Interviewer: How does a small protein grip an exposed strand edge and the partly oily patch beside it? That is the problem at this site on acireductone dioxygenase from Nitrospirota.

The target is: MATLRIPGKNMTLHDHSALRQFFDMQDIVHERWSADRDLPSRATDEQVLAAYDYLLKPFMNKGGYQTADVIRVDGHTPNLEGIREKFTREHTHSEDEVRIFVEGQGFFWFHMEGLDDDVFALLCERGDLISVPANTKHWFDLGDPPKVCAIRLFTDQAGWIPQYTNSGIDQRYRW

The starting 65-residue minibinder is: MRRRRVLENFRFALRLFLRARRDPDGDASLVVEIDDGDAVYVFQFSYDPDDGRYSIYISVYRRRR

Predicted structure:
């Protein structure tokens, strides 16, 4: 179940339909998928993608997503601090991005200019899909201890390179 | 937190719930927690499609000092 926090309102919301409406107002898509495939503990990226190919291929074809990779992180992952530095700093991508959570959880933070309470976060869990338009400021908090497996889709390979804002705003918010 | 701020945020959440009800196959409830520092307000908005009734349950959990 996805959970939304809006720190400026001291508010936490629990519901897929209401969250979908909230994100739709921001041109962000939030959906629930049936992420029902069990993965071996040593699954490769290719094995993860193959396990969900039956959902991914139709979705990518309809949406024009050209590339996919896998983020898989737990408490034993080497260079965990480097990985946190890569994901937990506010950034944008030049392409539309989709993330589909297939195991564990993570905290997807948004910084939307023009809103009164312009920072909010989604607790993403197994089955959550979030689609983020190009140039949306965001960061991803792995939590502690980390445990997440997510598939990322981009409309073009240029999307793999983040553009860091260096705003420092990601240091001011914690779940 | 002032009760006025809690009320404003309650209204925001209610609007989201009512908008979500435009889809009759959507979730029939929404749980919202609003923390004003002294208490946590838990609102559960519900819609019963069988009789068309809306309901709101409110729980307040005060912090001791």
């Amino acid at each position: 179940m996805a959970t939304l926090r809006i720190p400026g309102k001291n508010m936490t919301l629990h519901d897929h339909s209401a969250l979908r409406q909230f994100f739709d107002m921001q041109d962000i898509v939030h959906e629930r998928w049936s992420a029902d495939r069990d993965l071996p503990s040593r699954a490769t990226d290719e094995q993860v993608l193959a396990a969900y190919d039956y959902l991914l291929k139709p979705f990518m074809n309809k949406g024009g997503y050209q590339t996919a990779d896998v983020i898989r992180v737990d408490g034993h992952t080497p260079n965990l601090e480097g990985i946190r530095e890569k994901f937990t700093r506010e950034h944008t991508h030049s392409e539309d991005e989709v993330r589909i959570f297939v195991e564990g959880q993570g905290f997807f933070w948004f910084h939307m200019e023009g809103l009164d309470d312009d920072v909010f976060a989604l607790l993403c869990e197994r089955g959550d899909l979030i689609s983020v338009p190009a140039n949306t400021k965001h960061w991803f908090d792995l939590g502690d201890p980390p445990k997440v497996c997510a598939i990322r889709l981009f409309t073009d390979q240029a999307g793999w390179i983040p553009q860091y804002t260096n705003s420092g705003i990601d240091q001011r918010y914690r779940w | 937190m002032r009760r006025r701020r809690v009320l404003e945020n309650f209204r925001f959440a209610l609007r989201l719930f009512l908008r979500a009800r435009r889809d009759p196959d959507g979730d029939a409830s929404l749980v919202v927690e609003i923390d004003d520092g002294d208490a946590v307000y838990v609102f559960q908005f519900s819609y019963d499609p069988d009789d068309g009734r809306y309901s709101i349950y409110i729980s307040v959990y005060r912090r001791r000092r």

Designer: It starts with a strand and a helix. Binder V31, E33 and D35 form backbone hydrogen bonds with target H14, T12 and N10, while the helix lies against target M11, Q21 and F22. All structures and effects on binding here are computed predictions, not laboratory measurements.

Interviewer: The start is our running best, and substitutions are always in the binder. What about F to I at position 12 with R to Q at 19?

Designer: Predicted binding is much weaker. These helix positions originally put F12 against target I6, K9, M11 and F22, and R19 against target Q21. No reliable pose emerges. Isoleucine may cover the patch less well than a ring, but either substitution could be responsible.

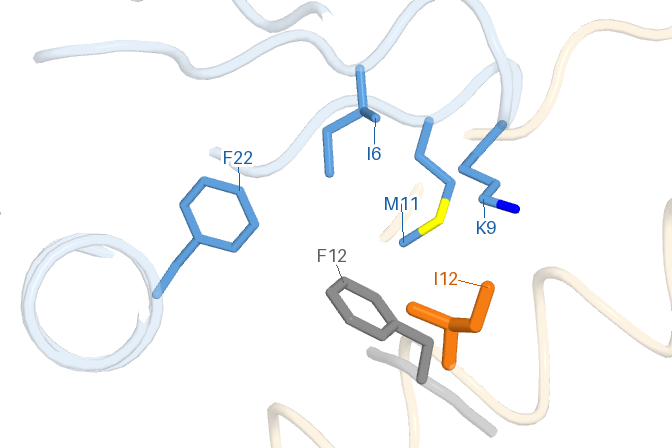
F to I at position 12 near target I6, K9, M11 and F22, with the old side chain gray, the new orange and target residues blue. Here and below, any dashes link polar atoms that lie close in one sampled model; some don't hold up in repeat predictions, and the text doesn't count them.

Interviewer: And P to E at position 24 with L to A at 30?

Designer: The predicted effect is positive, and this becomes the running best. Loop position 24 makes no lasting contact either way. On the strand, L30 touches target L13, D15 and A18, whereas alanine keeps only D15. Binder A13 now reaches target M11, and binder S29 bonds to target S17 as binder D27 loses its bonds there. Less bulk may let the binder settle differently, though neither substitution is isolated.

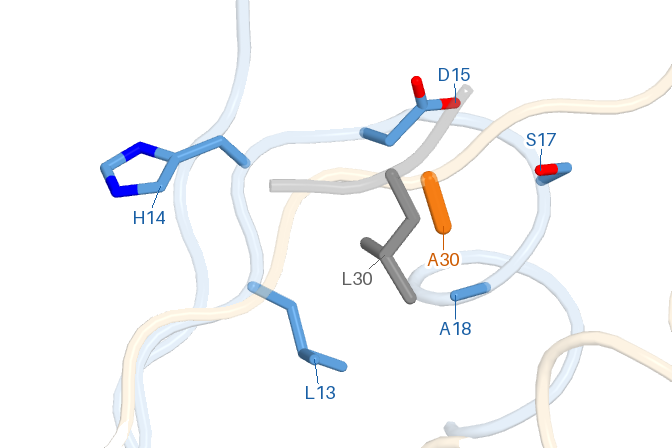
L to A at position 30, with target L13, D15 and A18.

Interviewer: What follows from F to E at position 12 and R to S at 19?

Designer: The design is predicted to bind far more weakly. S19 still meets target Q21, but E12 loses target M11 and F22 and only grazes K9. A charge replacing a ring on an oily surface is the likelier cause.

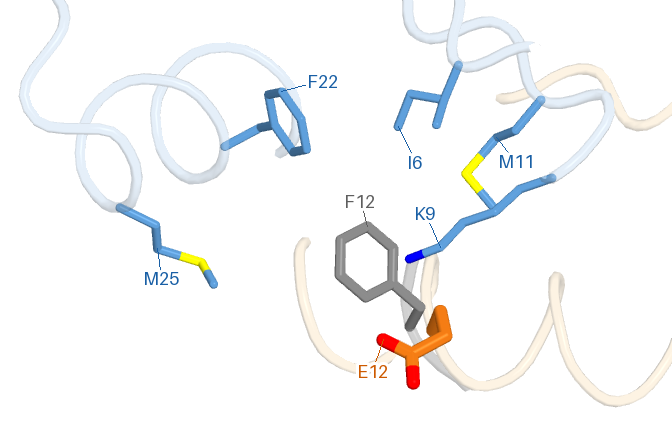
F to E at position 12, with target K9, M11 and F22.

Interviewer: Take R to K at position 19 and A to K at 20.

Designer: The predicted effect is strongly negative. Binder R19 and A20 rest on target Q21 and S17; with the lysines, the pose is uncertain. Position 19 keeps its charge, so crowding at 20 is plausible, but unproven.

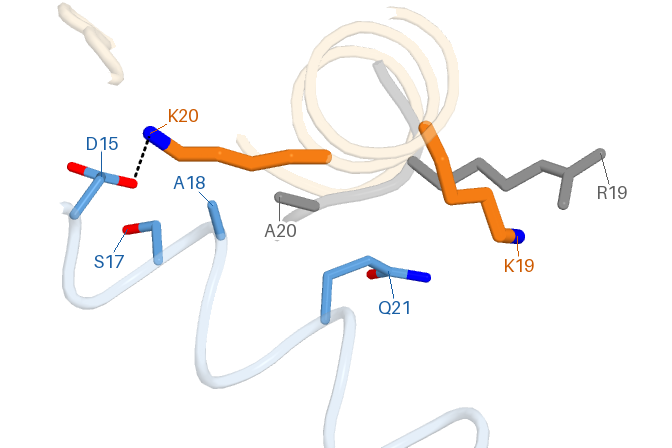
R to K at position 19 and A to K at 20, with target S17 and Q21.

Interviewer: How about A to I at position 30 and V to T at 31?

Designer: Predicted binding is weaker. I30 adds target A18, and T31 keeps its pairing with target H14 while adding a backbone bond to D15. However, binder A13 leaves target M11 and binder A20 leaves S17. Gains along the strand may shift the helix.

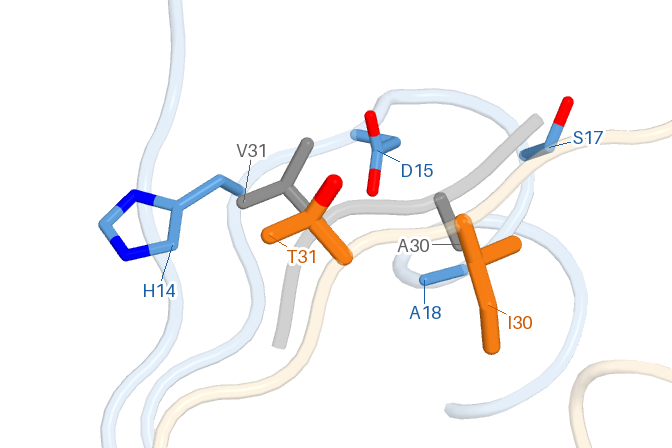
A to I at position 30 and V to T at 31, with target H14, D15 and A18.

Interviewer: Now A to W at position 13 with E to Q at 33?

Designer: This pair is predicted to bind more weakly, and the pose changes. Where A13 touches only target M11, tryptophan also reaches I6, K9, F22 and L115. Q33 loses the bonds to target T12 and H14 and just brushes D116. The larger oily contact seems not to repay the lost strand pairing.

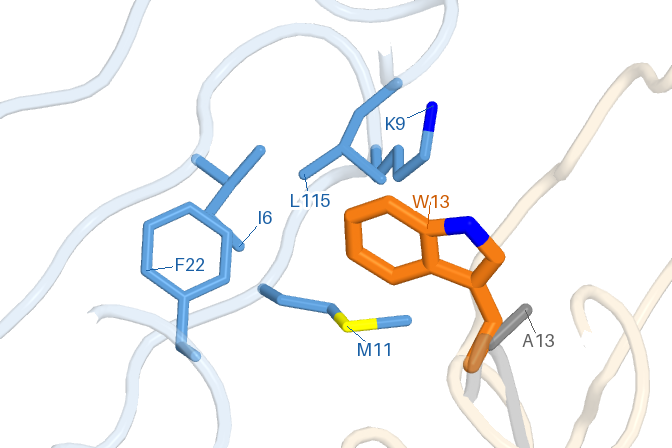
A to W at position 13, the old binder laid onto the new pose, with target I6, M11, F22 and L115.

Interviewer: What of L to F at position 16 and E to H at 33?

Designer: Predicted binding is far weaker, with no dependable pose. Binder L16 sits against target Q21 and F22, and binder E33 bonds to target T12 and H14. A rigid ring might fit either spot poorly.

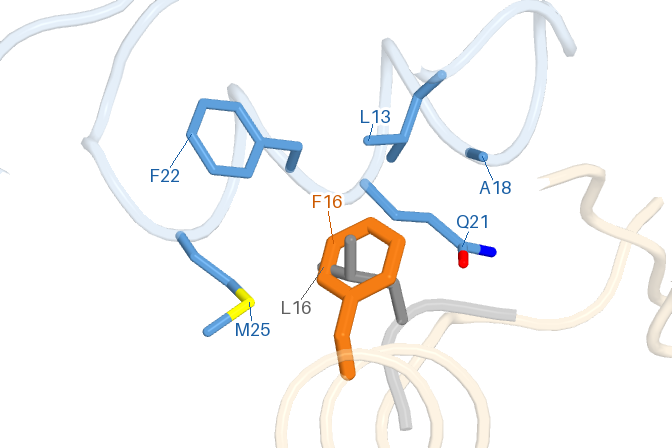
L to F at position 16, with target Q21 and F22.

Interviewer: And R to E at position 21 with E to M at 33?

Designer: The predicted effect is negative. Loop residue E21 removes a like-charge approach to target R20 and gains a backbone bond to target S17, though binder S29 loses its own. M33 still pairs with target T12, but its side chain cannot replace glutamate's hydrogen bond to H14, which may explain the decline.

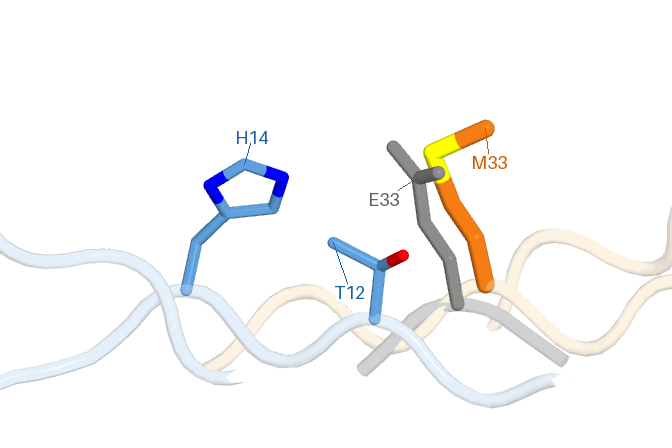
E to M at position 33, with target T12 and H14.

Interviewer: Consider N to S at position 9 and L to E at 16.

Designer: The design is predicted to bind much more weakly and has no trustworthy pose. Binder N9, in the helix, bonds to the backbone of target K9. Serine could do likewise, whereas glutamate brings a charge to leucine's place beside target F22, so I suspect position 16.

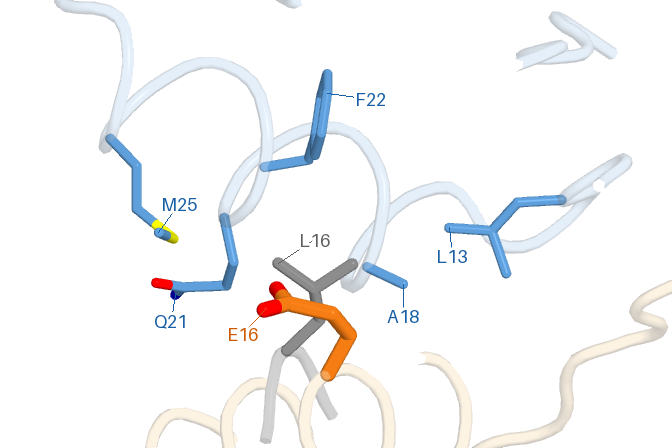
L to E at position 16, with target Q21 and F22.

Interviewer: What happens with A to M at position 13 and V to Q at 31?

Designer: The predicted effect is sharply negative. Binder A13 lies against target M11 and binder V31 against H14, but the variant has no clear placement. Methionine may crowd the helix face, or glutamine may support the strand less well than branched valine.

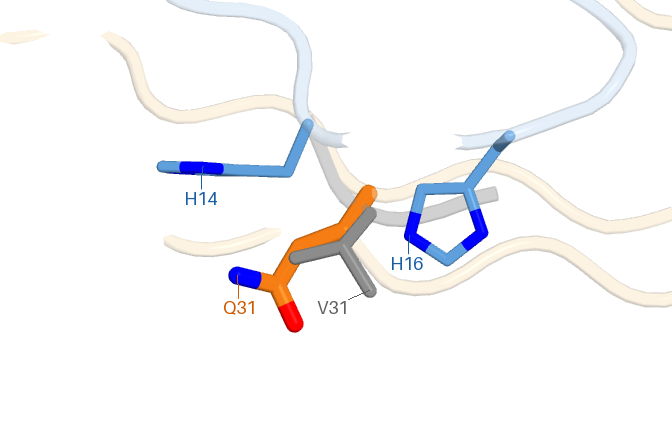
V to Q at position 31, with target H14 and H16.

Interviewer: And N to F at position 9 with R to M at 21?

Designer: Predicted binding is much weaker, again without a reliable pose. Methionine removes the charge near target R20, but phenylalanine cannot make asparagine's hydrogen bond to the target K9 backbone. That loss is a plausible cause.

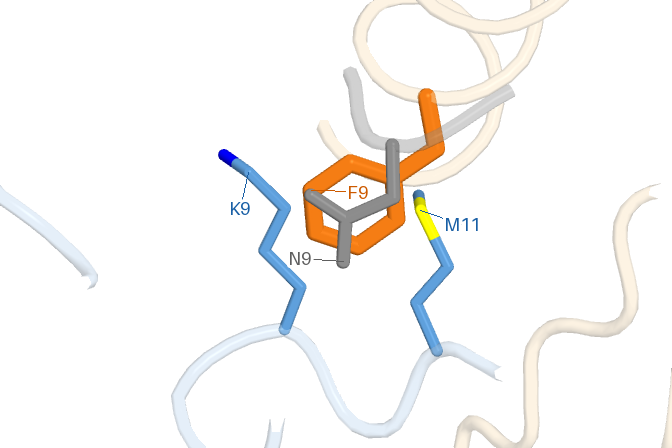
N to F at position 9, with target K9 and M11.

Interviewer: How about R to L at position 3 with N to S at 9?

Designer: This design is predicted to bind more tightly and becomes the running best. Helix position 3 has no persistent target contact before or after. S9 keeps the bond to the target K9 backbone with less packing, and binder R21 no longer approaches target R20. The contacts do not clearly explain the gain, but serine's acceptability here points further to E16 in the earlier pairing.

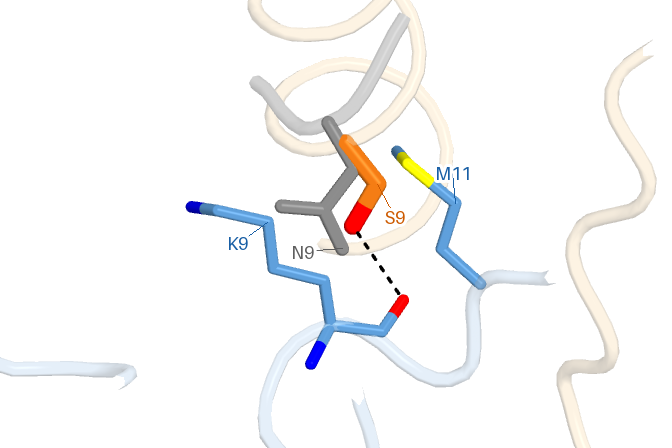
N to S at position 9, with target K9 and M11.

Interviewer: Take D to N at position 23 and A to I at 30.

Designer: The predicted effect is negative. Loop residue N23 gains a hydrogen bond to target R20, and I30 presses on target S17 and A18, where alanine only skims A18. Yet binder A13, L16 and R19 lose target M11, A18 and Q21 respectively, suggesting a displaced helix.

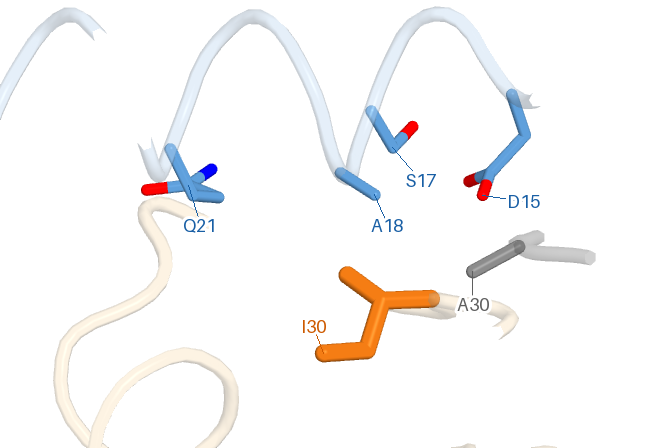
A to I at position 30, with target S17, A18 and Q21.

Interviewer: What about A to I at position 30 and V to T at 31, on this running best?

Designer: Predicted binding is far weaker. I30 meets target S17 and A18, while T31 trades valine's pairing with target H14 for a backbone bond to D15. Binder A13 and A20 again lose their contacts. The broken pairing may be why this step costs more than its earlier counterpart.

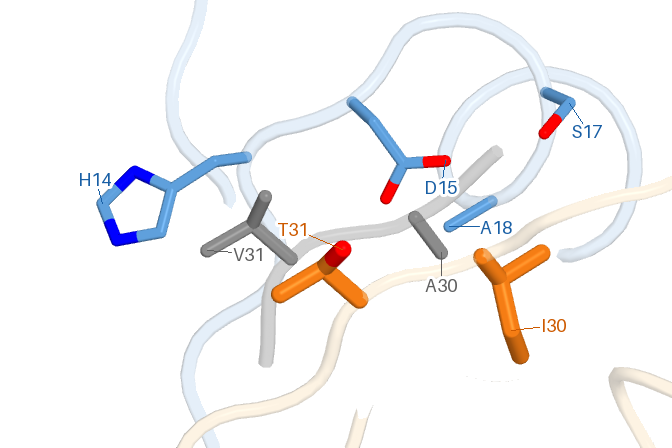
A to I at position 30 and V to T at 31, with target H14, D15, S17 and A18.

Interviewer: And S to K at position 29 with V to T at 31?

Designer: The design is predicted to bind more weakly. T31 keeps target H14 and adds bonds to D15. But K29, on the strand, loses serine's backbone bond to target S17 and hardly meets it or D15, while binder L16 loses target A18. These losses apparently outweigh the new bonds.

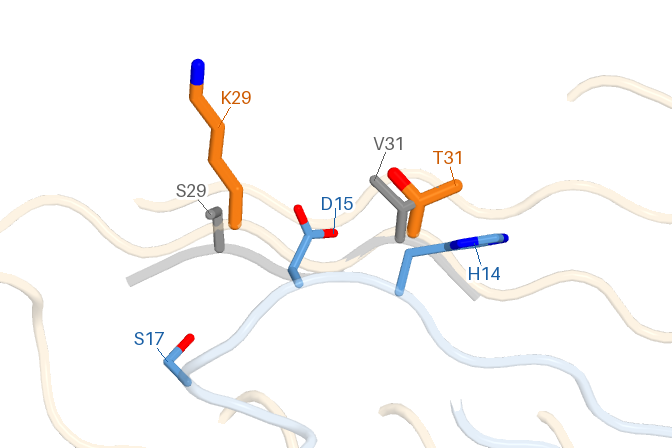
S to K at position 29 and V to T at 31, with target H14, D15 and S17.

Interviewer: What of S to K at position 29 with A to I at 30?

Designer: The predicted effect is strongly negative. K29 again loses the bond to target S17, and I30 leans on target S17 and A18. Binder V31 exchanges its pairing with target H14 for a bond to D15, and binder A13 and A20 lose contact. Every variant with I30 loses the touch between binder A13 and target M11, suggesting that bulk here disturbs the fit.

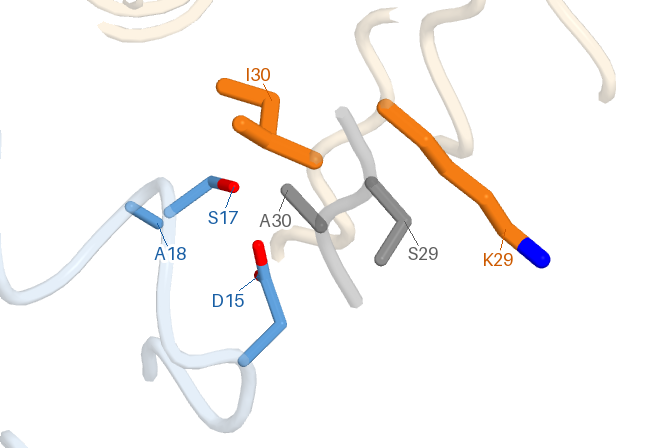
S to K at position 29 and A to I at 30, with target D15, S17 and A18.

Interviewer: Which design is best overall?

Designer: The one carrying R to L at position 3, N to S at 9, P to E at 24 and L to A at 30. It is predicted to bind far more tightly than the start, with a confidently modelled interface.

Its sequence is: MRLRRVLESFRFALRLFLRARRDEDGDASAVVEIDDGDAVYVFQFSYDPDDGRYSIYISVYRRRR

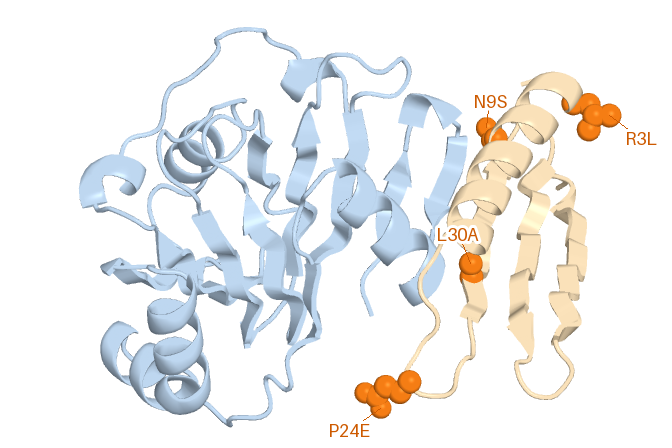
The final complex, target pale blue and binder pale orange, with side chains that differ from the start as orange spheres.

Interviewer: So what does this target want from a binder?

Designer: The predictions favor intact strand pairing, with binder V31, E33 and D35 along target H14, T12 and N10, and the E33 side chain bonding to H14. They favor hydrophobic cover for target L13, M11 and F22, supplied by binder V32, I34, F12 and L16, with binder R19 against target Q21. Position 9 suits a small hydrogen-bond donor, and small residues suit binder positions 13, 20, 29 and 30.

Because substitutions come in pairs, these preferences are inferences. The predictions argue against charge at binder positions 12 or 16, bulk at 29 or 30, and extra contacts that come at the expense of strand pairing or the fit of the helix.